Biochemist: Which surface of the bacterial 3'(2'),5-bisphosphonucleoside 3'(2')-phosphohydrolase does this 65-residue minibinder cover?

The target sequence is: MRTPFWVIDPLDGTKEFINKNGEFTVNIALIHKGEPILGLVSAPAIDETFIGIKGEGSFKISGERESKIKPSSVGKTLSVTISRSHQSQRDKDFINSAKKSFEGINKIETGSSLKLCRVAEGAADIYCRFGPTYQWDIAAGQAIVTSSGGKVNSLEGDSLTYRFDPEKKNPEFYCIGDVSYDWKSLISSS

The starting binder is: MKEIERIRFIDSDPDIDNIFKELAKILPELFKSNPSFDKEKAVKKFEFALKVLKKFAKELKKDLK

Predicted starting complex, target first:
Amino acid sequence: MRTPFWVIDPLDGTKEFINKNGEFTVNIALIHKGEPILGLVSAPAIDETFIGIKGEGSFKISGERESKIKPSSVGKTLSVTISRSHQSQRDKDFINSAKKSFEGINKIETGSSLKLCRVAEGAADIYCRFGPTYQWDIAAGQAIVTSSGGKVNSLEGDSLTYRFDPEKKNPEFYCIGDVSYDWKSLISSS
Amino acid sequence: MKEIERIRFIDSDPDIDNIFKELAKILPELFKSNPSFDKEKAVKKFEFALKVLKKFAKELKKDLK
Repeated sequence: MRTPFWVIDPLDGTKEFINKNGEFTVNIALIHKGEPILGLVSAPAIDETFIGIKGEGSFKISGERESKIKPSSVGKTLSVTISRSHQSQRDKDFINSAKKSFEGINKIETGSSLKLCRVAEGAADIYCRFGPTYQWDIAAGQAIVTSSGGKVNSLEGDSLTYRFDPEKKNPEFYCIGDVSYDWKSLISSS
Repeated sequence: MKEIERIRFIDSDPDIDNIFKELAKILPELFKSNPSFDKEKAVKKFEFALKVLKKFAKELKKDLK
């Protein structure tokens, strides 16, 4: 098993790049024994850079500021990142089901791997991906989420893992900040 | 764009410095048509973040064995 190794996506969010909304990212992750232990997600066009370091925490660099970030506790309103470009019926079904458990839903449309960063920084509670992704789309964001205190789990509840195999795709997953909430039950009821 | 897509998986040793240099060179080209892009600030911040990442990667690799 090749470990450690780097996984790199030099441009995530091709539609965001074409549309010039600035929400495209550069993604770099170091993988050890299947786990992303270092991560960098940079959206330079909007001046946002995120770094996740296992055992040290996660950090956001924007403007003249550099701050340690952590997820928010889930409250009465659920904040959900959703793809600006691709929203499936499963996304709509999840949101409709979540309305049964929360007083309100706040939808945050975001491009690329920034969806994971919004969870890591506490701007969103959850990002669900109901479809395949490549390892390089997610690995860096996962390092940032997990180093901040969150998790990125398959729908079965297992952390996503990574192999030195460009053909491997990620399973469907949920990315969460508040690990004390029963997300698996929420997702199963959708 | 084709050269960007070639760089997906890299062994942990010893070419990462070259890859990080190539990524830093690509940023100005990728974003030069974006009107809100301050390329000098973006490149400097990206290079700083890469230095931090490389420092911790070396330290973590010592402990991974």

Structural biologist: It covers a largely hydrophobic set of strands and the loops around them, using two helices and an extended N-terminal loop. All structures and effects we discuss come from computational prediction, with no binding measurements behind them. Each trial changes the template, meaning the best design so far.

Biochemist: What does Glu3Gly/Arg8His/Phe48Lys do?

Structural biologist: It comes out ahead in the prediction and becomes the template. In the binder's loop, position 3 has no persistent contact either way. His8 gives up arginine's salt bridge to target Asp9, keeps the backbone pairing with Ile8 and contact with Trp136, and adds a hydrogen bond to Ile8's backbone. In helix 2, Lys48 loses phenylalanine's contact with target Ile61. No single replacement can take the credit.

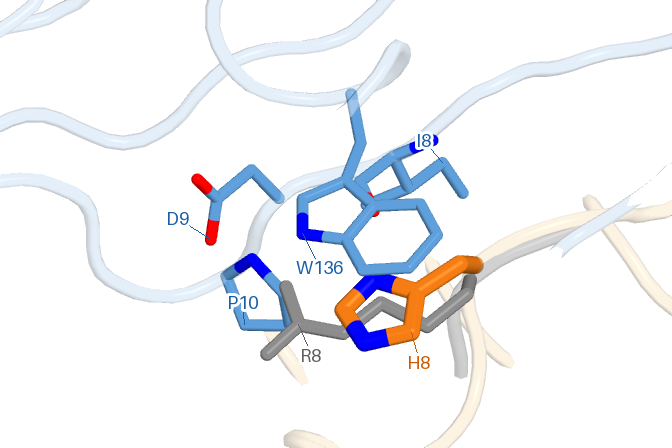
Arg8His, with the old side chain gray, the new one orange, and target Ile8, Asp9, Pro10 and Trp136 blue. These views use one predicted model apiece and draw its polar contacts as dashes; the text follows the consensus of the predictions, so the two can differ.

Biochemist: And Phe9Val, in the same loop?

Structural biologist: Predicted affinity decreases sharply. The ring nestles among target Phe5, Val7, Gln135, Trp136 and the loop from Phe164 to Pro166. Valine makes a backbone hydrogen bond with target Ile8 but loses that packing, probably because it is too short.

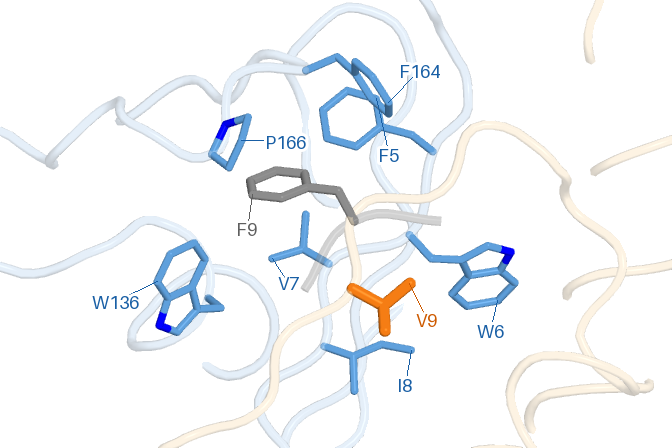
Phe9Val beside target Phe5, Val7, Trp136, Phe164 and Pro166.

Biochemist: What about Phe20Trp, in helix 1?

Structural biologist: That is expected to be a much weaker binder. Phenylalanine rests against target Trp6 and Ile28, whereas tryptophan finds no lasting contact. The larger ring may not fit there.

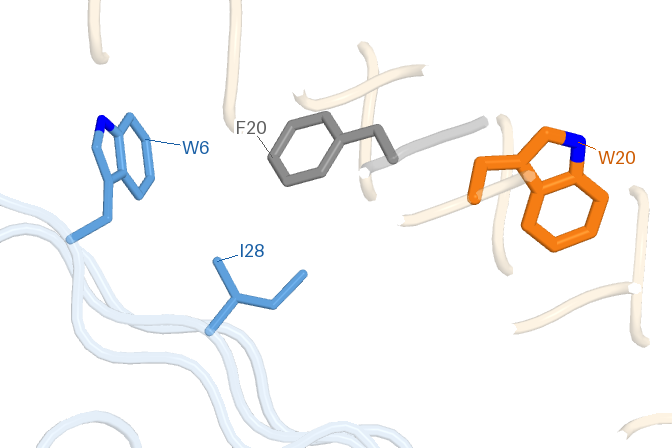
Phe20Trp with target Trp6 and Ile28.

Biochemist: And Phe20Met?

Structural biologist: It also falls far behind in the prediction, losing the same contacts. Since neither a larger ring nor a flexible hydrophobic chain substitutes, the site seems to favor phenylalanine's particular shape. Phe20 stays.

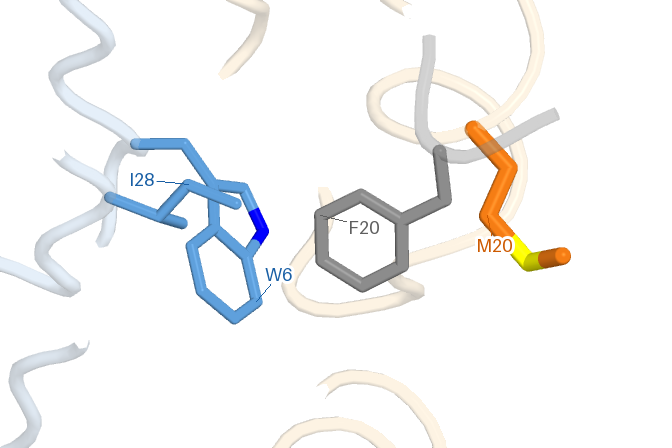
Phe20Met with target Trp6 and Ile28.

Biochemist: How does Phe31Leu fare, further along that helix?

Structural biologist: Predicted affinity increases, making this the template. Leucine keeps the ring's contacts with target Pro44 and Ala45, and binder Leu30 now reaches target Leu11. A smaller hydrophobic side chain may let the helix settle more comfortably against these loops.

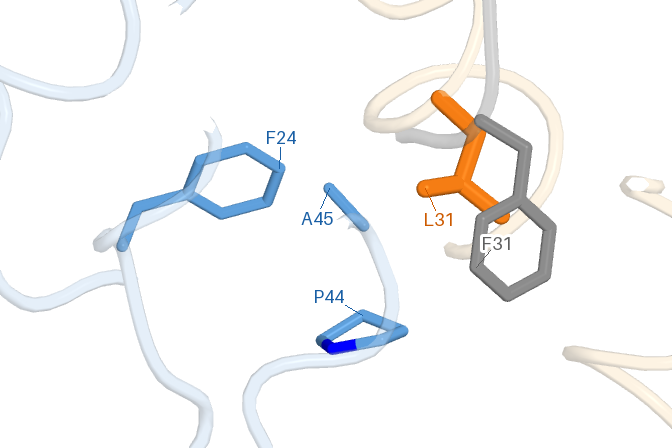
Phe31Leu near target Phe24, Pro44 and Ala45.

Biochemist: What happens with Ile19Val, also in helix 1?

Structural biologist: It is predicted to stabilize the complex and is carried forward. Isoleucine only grazes target Ile8, while valine sits against it, although binder Phe37 loses contact with target Pro44 and Asp47. Closer packing by a shorter side chain suggests a small shift of the helix.

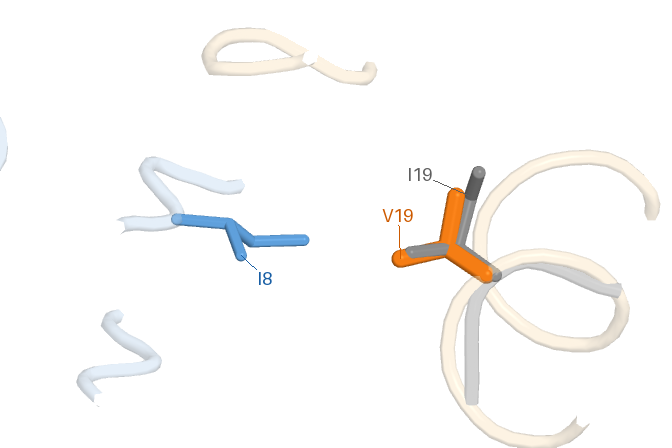
Ile19Val beside target Ile8.

Biochemist: And Leu53Phe, in helix 2?

Structural biologist: It comes out far behind in the prediction. Leucine fits among target Trp6, Ile28, Leu38 and Leu40. Phenylalanine keeps those neighbors and adds Gly39 and Ile51, but binder Asp11, Leu30 and Lys61 each lose a contact. The ring may overfill the site and disturb packing elsewhere.

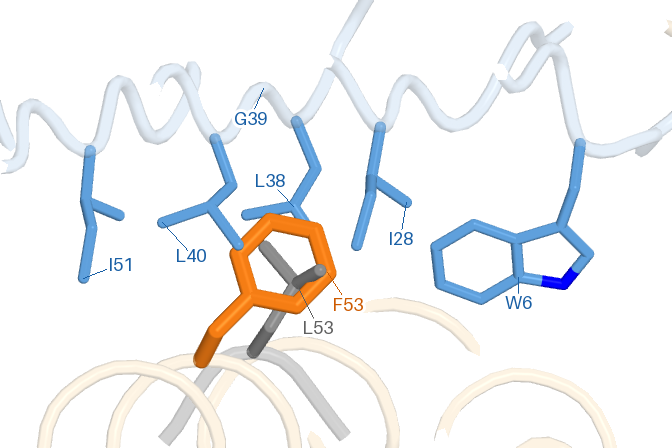
Leu53Phe among target Trp6, Ile28, Leu38, Gly39, Leu40 and Ile51.

Biochemist: What about Val52Ile next door?

Structural biologist: Predicted affinity is about the same, so the template keeps valine. Both side chains meet target Ile51, and binder Phe37 regains target Pro44. The extra carbon appears tolerated without being useful.

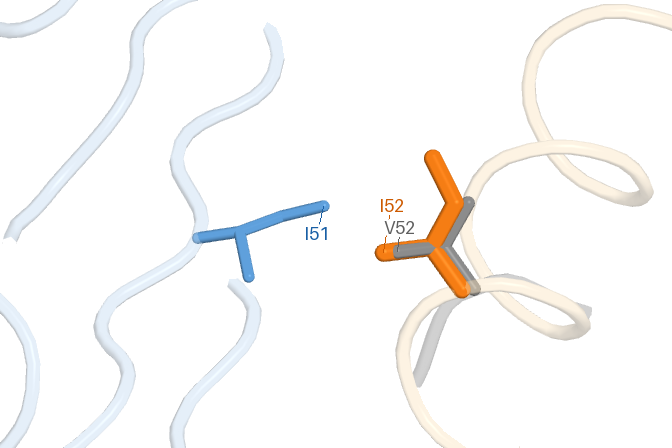
Val52Ile beside target Ile51.

Biochemist: How does Phe46Leu do, earlier in helix 2?

Structural biologist: It is predicted to destabilize the complex greatly. The ring lies against target Val26 and Ser42, while leucine merely brushes Ser42. Binder Phe20, Leu23 and Leu30 lose contacts too, so the ring's bulk may help position the other helix.

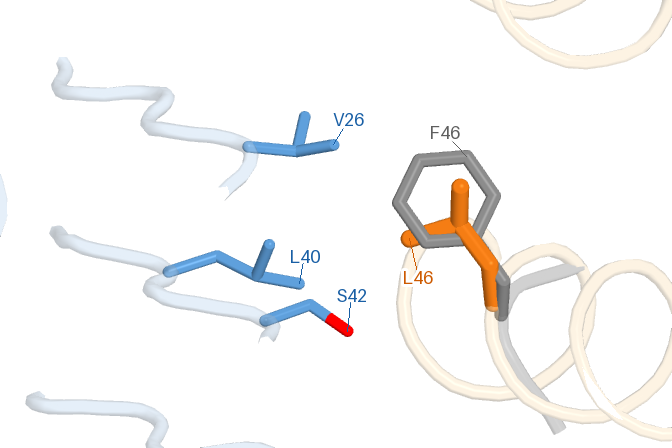
Phe46Leu with target Val26, Leu40 and Ser42.

Biochemist: What does His8Arg do, restoring the original loop residue?

Structural biologist: It comes out level in the prediction, and His8 stays. Arginine recovers the salt bridge to target Asp9 and drops the extra hydrogen bond to Ile8. Both residues pair with that strand through their backbone and touch target Trp136, which may matter more. This suggests histidine alone does not explain the first trial's gain.

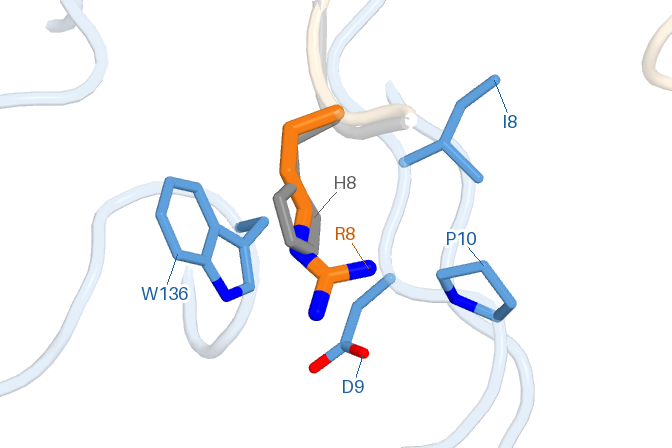
His8Arg near target Ile8, Asp9, Pro10 and Trp136.

Biochemist: And Leu64Tyr, near the C-terminus?

Structural biologist: Predicted affinity decreases steeply. Tyrosine touches target Pro4 and His32 just as leucine does. Binder Lys61 loses target Leu30, while binder Ala49 and Phe56 gain contacts. These changes do not readily explain so large a drop.

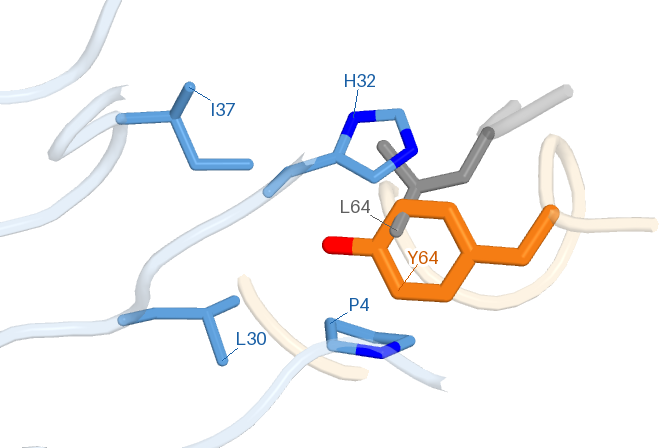
Leu64Tyr with target Pro4, Leu30, His32 and Ile37.

Biochemist: What about Ile7Lys, in the N-terminal loop?

Structural biologist: It is expected to bind about as well as the template and is not kept. Isoleucine only skims target Ile8 and Pro10, and lysine skims Ile8, so there is probably little packing to lose.

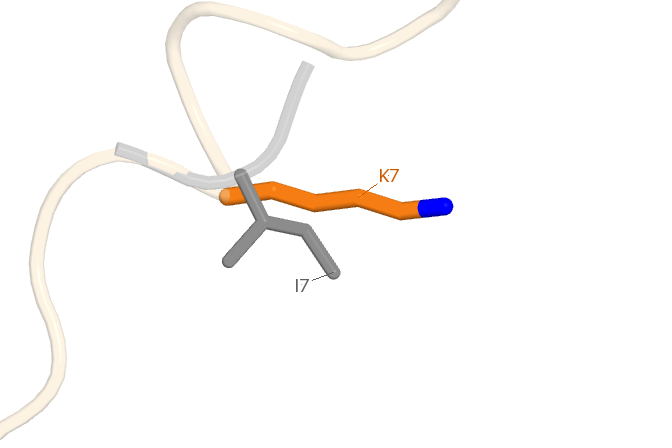
Ile7Lys, with no target residue near enough to be drawn.

Biochemist: And Ala57Gly, in helix 2?

Structural biologist: That is expected to be a far weaker binder. Alanine's methyl group rests on target Trp6, whereas glycine has only glancing contact with target Leu30 and Leu38. Glycine also tends to loosen helices, so both lost packing and added flexibility may contribute.

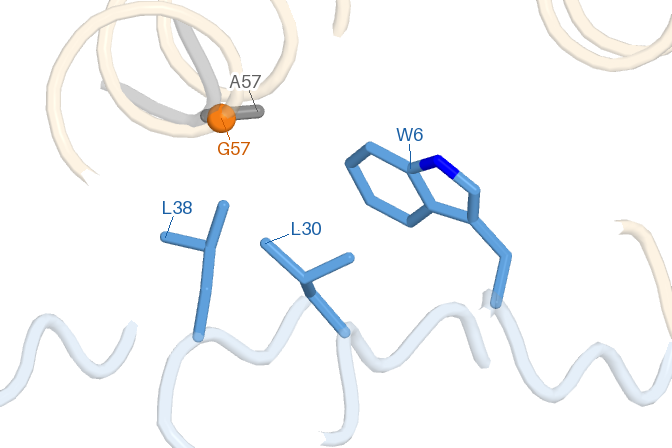
Ala57Gly near target Trp6, Leu30 and Leu38.

Biochemist: What happens when Phe46Leu/Val52Ile/Leu53Phe are combined?

Structural biologist: The combination comes out behind in the prediction, though less severely than Phe46Leu or Leu53Phe alone. Leu46 keeps target Val26 but loses Ser42, Ile52 stays on target Ile51, and Phe53 adds target Gly39. Binder Phe20, Leu23 and Leu30 again lose contacts. Shrinking one side chain may partly make room for enlarging another.

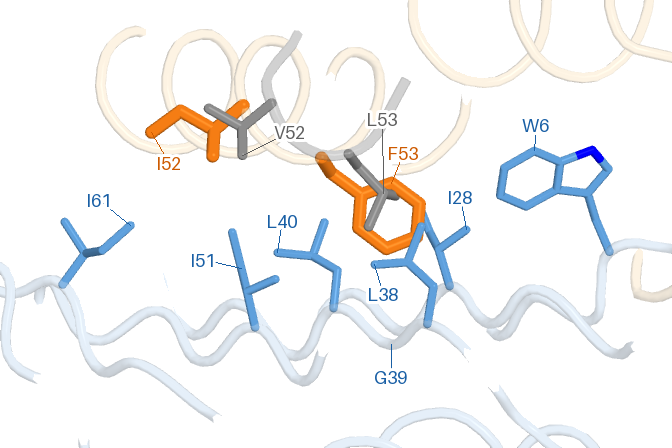
Leu53Phe and Val52Ile among target Trp6, Ile28, Leu38, Leu40 and Ile51.

Biochemist: How about Ile4Leu, near the N-terminus?

Structural biologist: Predicted affinity hardly changes, and Ile4 remains. Leucine sits more fully against target Pro10 than isoleucine does, but that contact seems to add little.

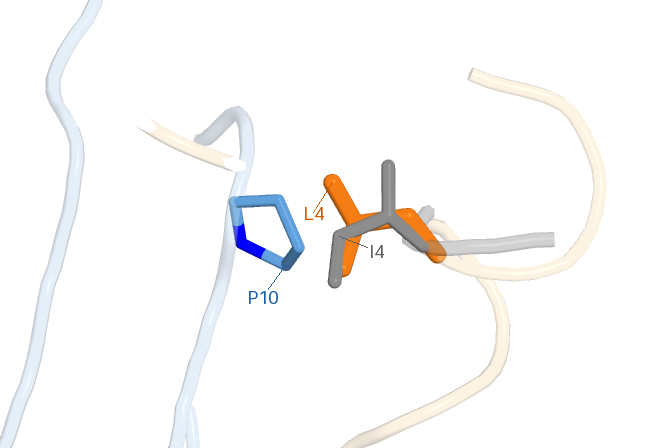
Ile4Leu beside target Pro10.

Biochemist: And Leu27Lys, in helix 1?

Structural biologist: It is predicted to destabilize the complex severely. Leucine covers target Pro44, while lysine holds no stable contact. Binder Leu31 also loses that proline, and binder Phe20 loses target Ile28. A charged group is probably costly against this nonpolar patch.

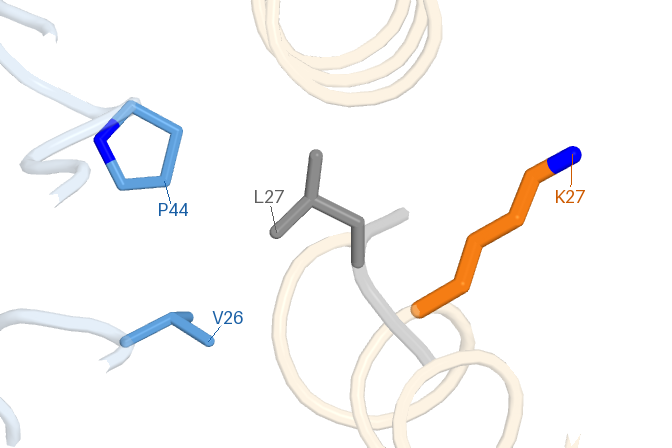
Leu27Lys with target Val26 and Pro44.

Biochemist: What does Asp11Met/Ile16Glu/Leu30Phe do?

Structural biologist: It roughly ties with the template in the prediction and is not adopted. In the loop, Met11 trades a salt bridge with target Arg2 for contact with Met1 and Thr3, keeping Phe164. In helix 1, Glu16 loses target Ile8 but stays against Trp6 and hydrogen-bonds to it, while Phe30 retains target Leu11, Phe17 and Phe24. Elsewhere, binder Ser12 gains a backbone bond to target Pro4 and helix 1 sheds some packing. Gains and losses may cancel.

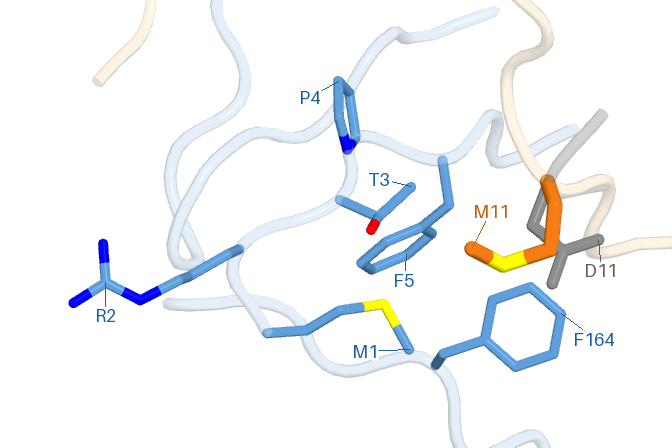
Asp11Met near target Met1, Arg2, Thr3 and Phe164.

Biochemist: And Leu23Phe/Phe56Met/Leu64His?

Structural biologist: It comes out far behind in the prediction. In the template, Leu23 of helix 1 meets target Pro10, Val26 and Ile28, Phe56 of helix 2 meets target Ile53 and Glu56, and Leu64 meets target Pro4 and His32. The variant cannot be placed reliably on the target, so its contacts are unknown, and no one replacement can be blamed.

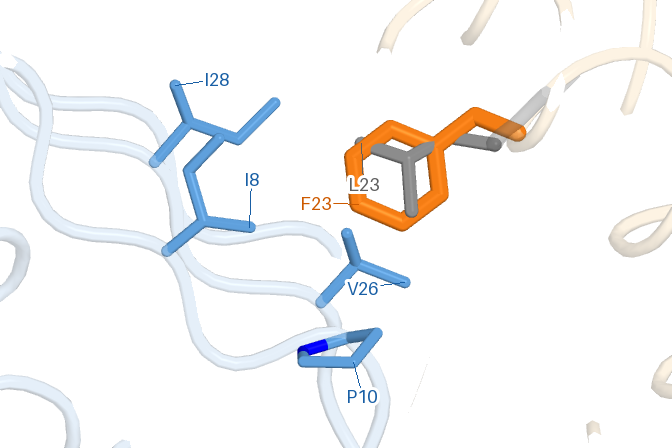
Leu23Phe with target Ile8, Pro10, Val26 and Ile28.

Biochemist: Which design is best overall?

Structural biologist: The one carrying Glu3Gly/Arg8His/Ile19Val/Phe31Leu/Phe48Lys. It is expected to be a much stronger binder than the starting design, and its interface is predicted with confidence.

Its sequence is: MKGIERIHFIDSDPDIDNVFKELAKILPELLKSNPSFDKEKAVKKFEKALKVLKKFAKELKKDLK

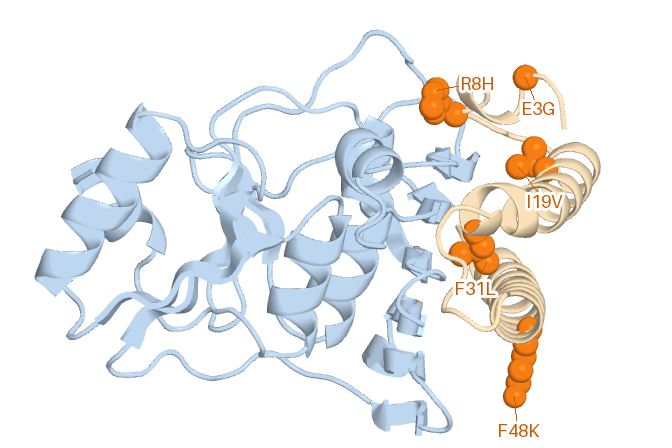
The whole final complex, with the target pale blue, the binder pale orange, and side chains that differ from the start as orange spheres.

Biochemist: So what does this target want from a binder?

Structural biologist: The predictions favor a loop whose backbone pairs with target Trp6 and Ile8, backed by closely fitted hydrophobic side chains. On the binder, that means phenylalanine at 9 for the pocket around target Trp136 and Phe164, at 20 for target Trp6 and Ile28, and at 46 for target Val26 and Ser42. They also favor leucine at binder positions 27, 53 and 64, and alanine at 57 against target Trp6. Smaller side chains do better at 19 and 31, where valine and leucine are preferred.

Binder positions 4, 7, 8 and 52 tolerate the alternatives tried. What the predictions discourage is replacing those three phenylalanines, putting aromatic rings at 53 or 64, placing lysine at 27, or using glycine at 57. An added contact is no guarantee of higher predicted affinity, and a side chain seems to help most when it fits its own site while leaving the main packing intact.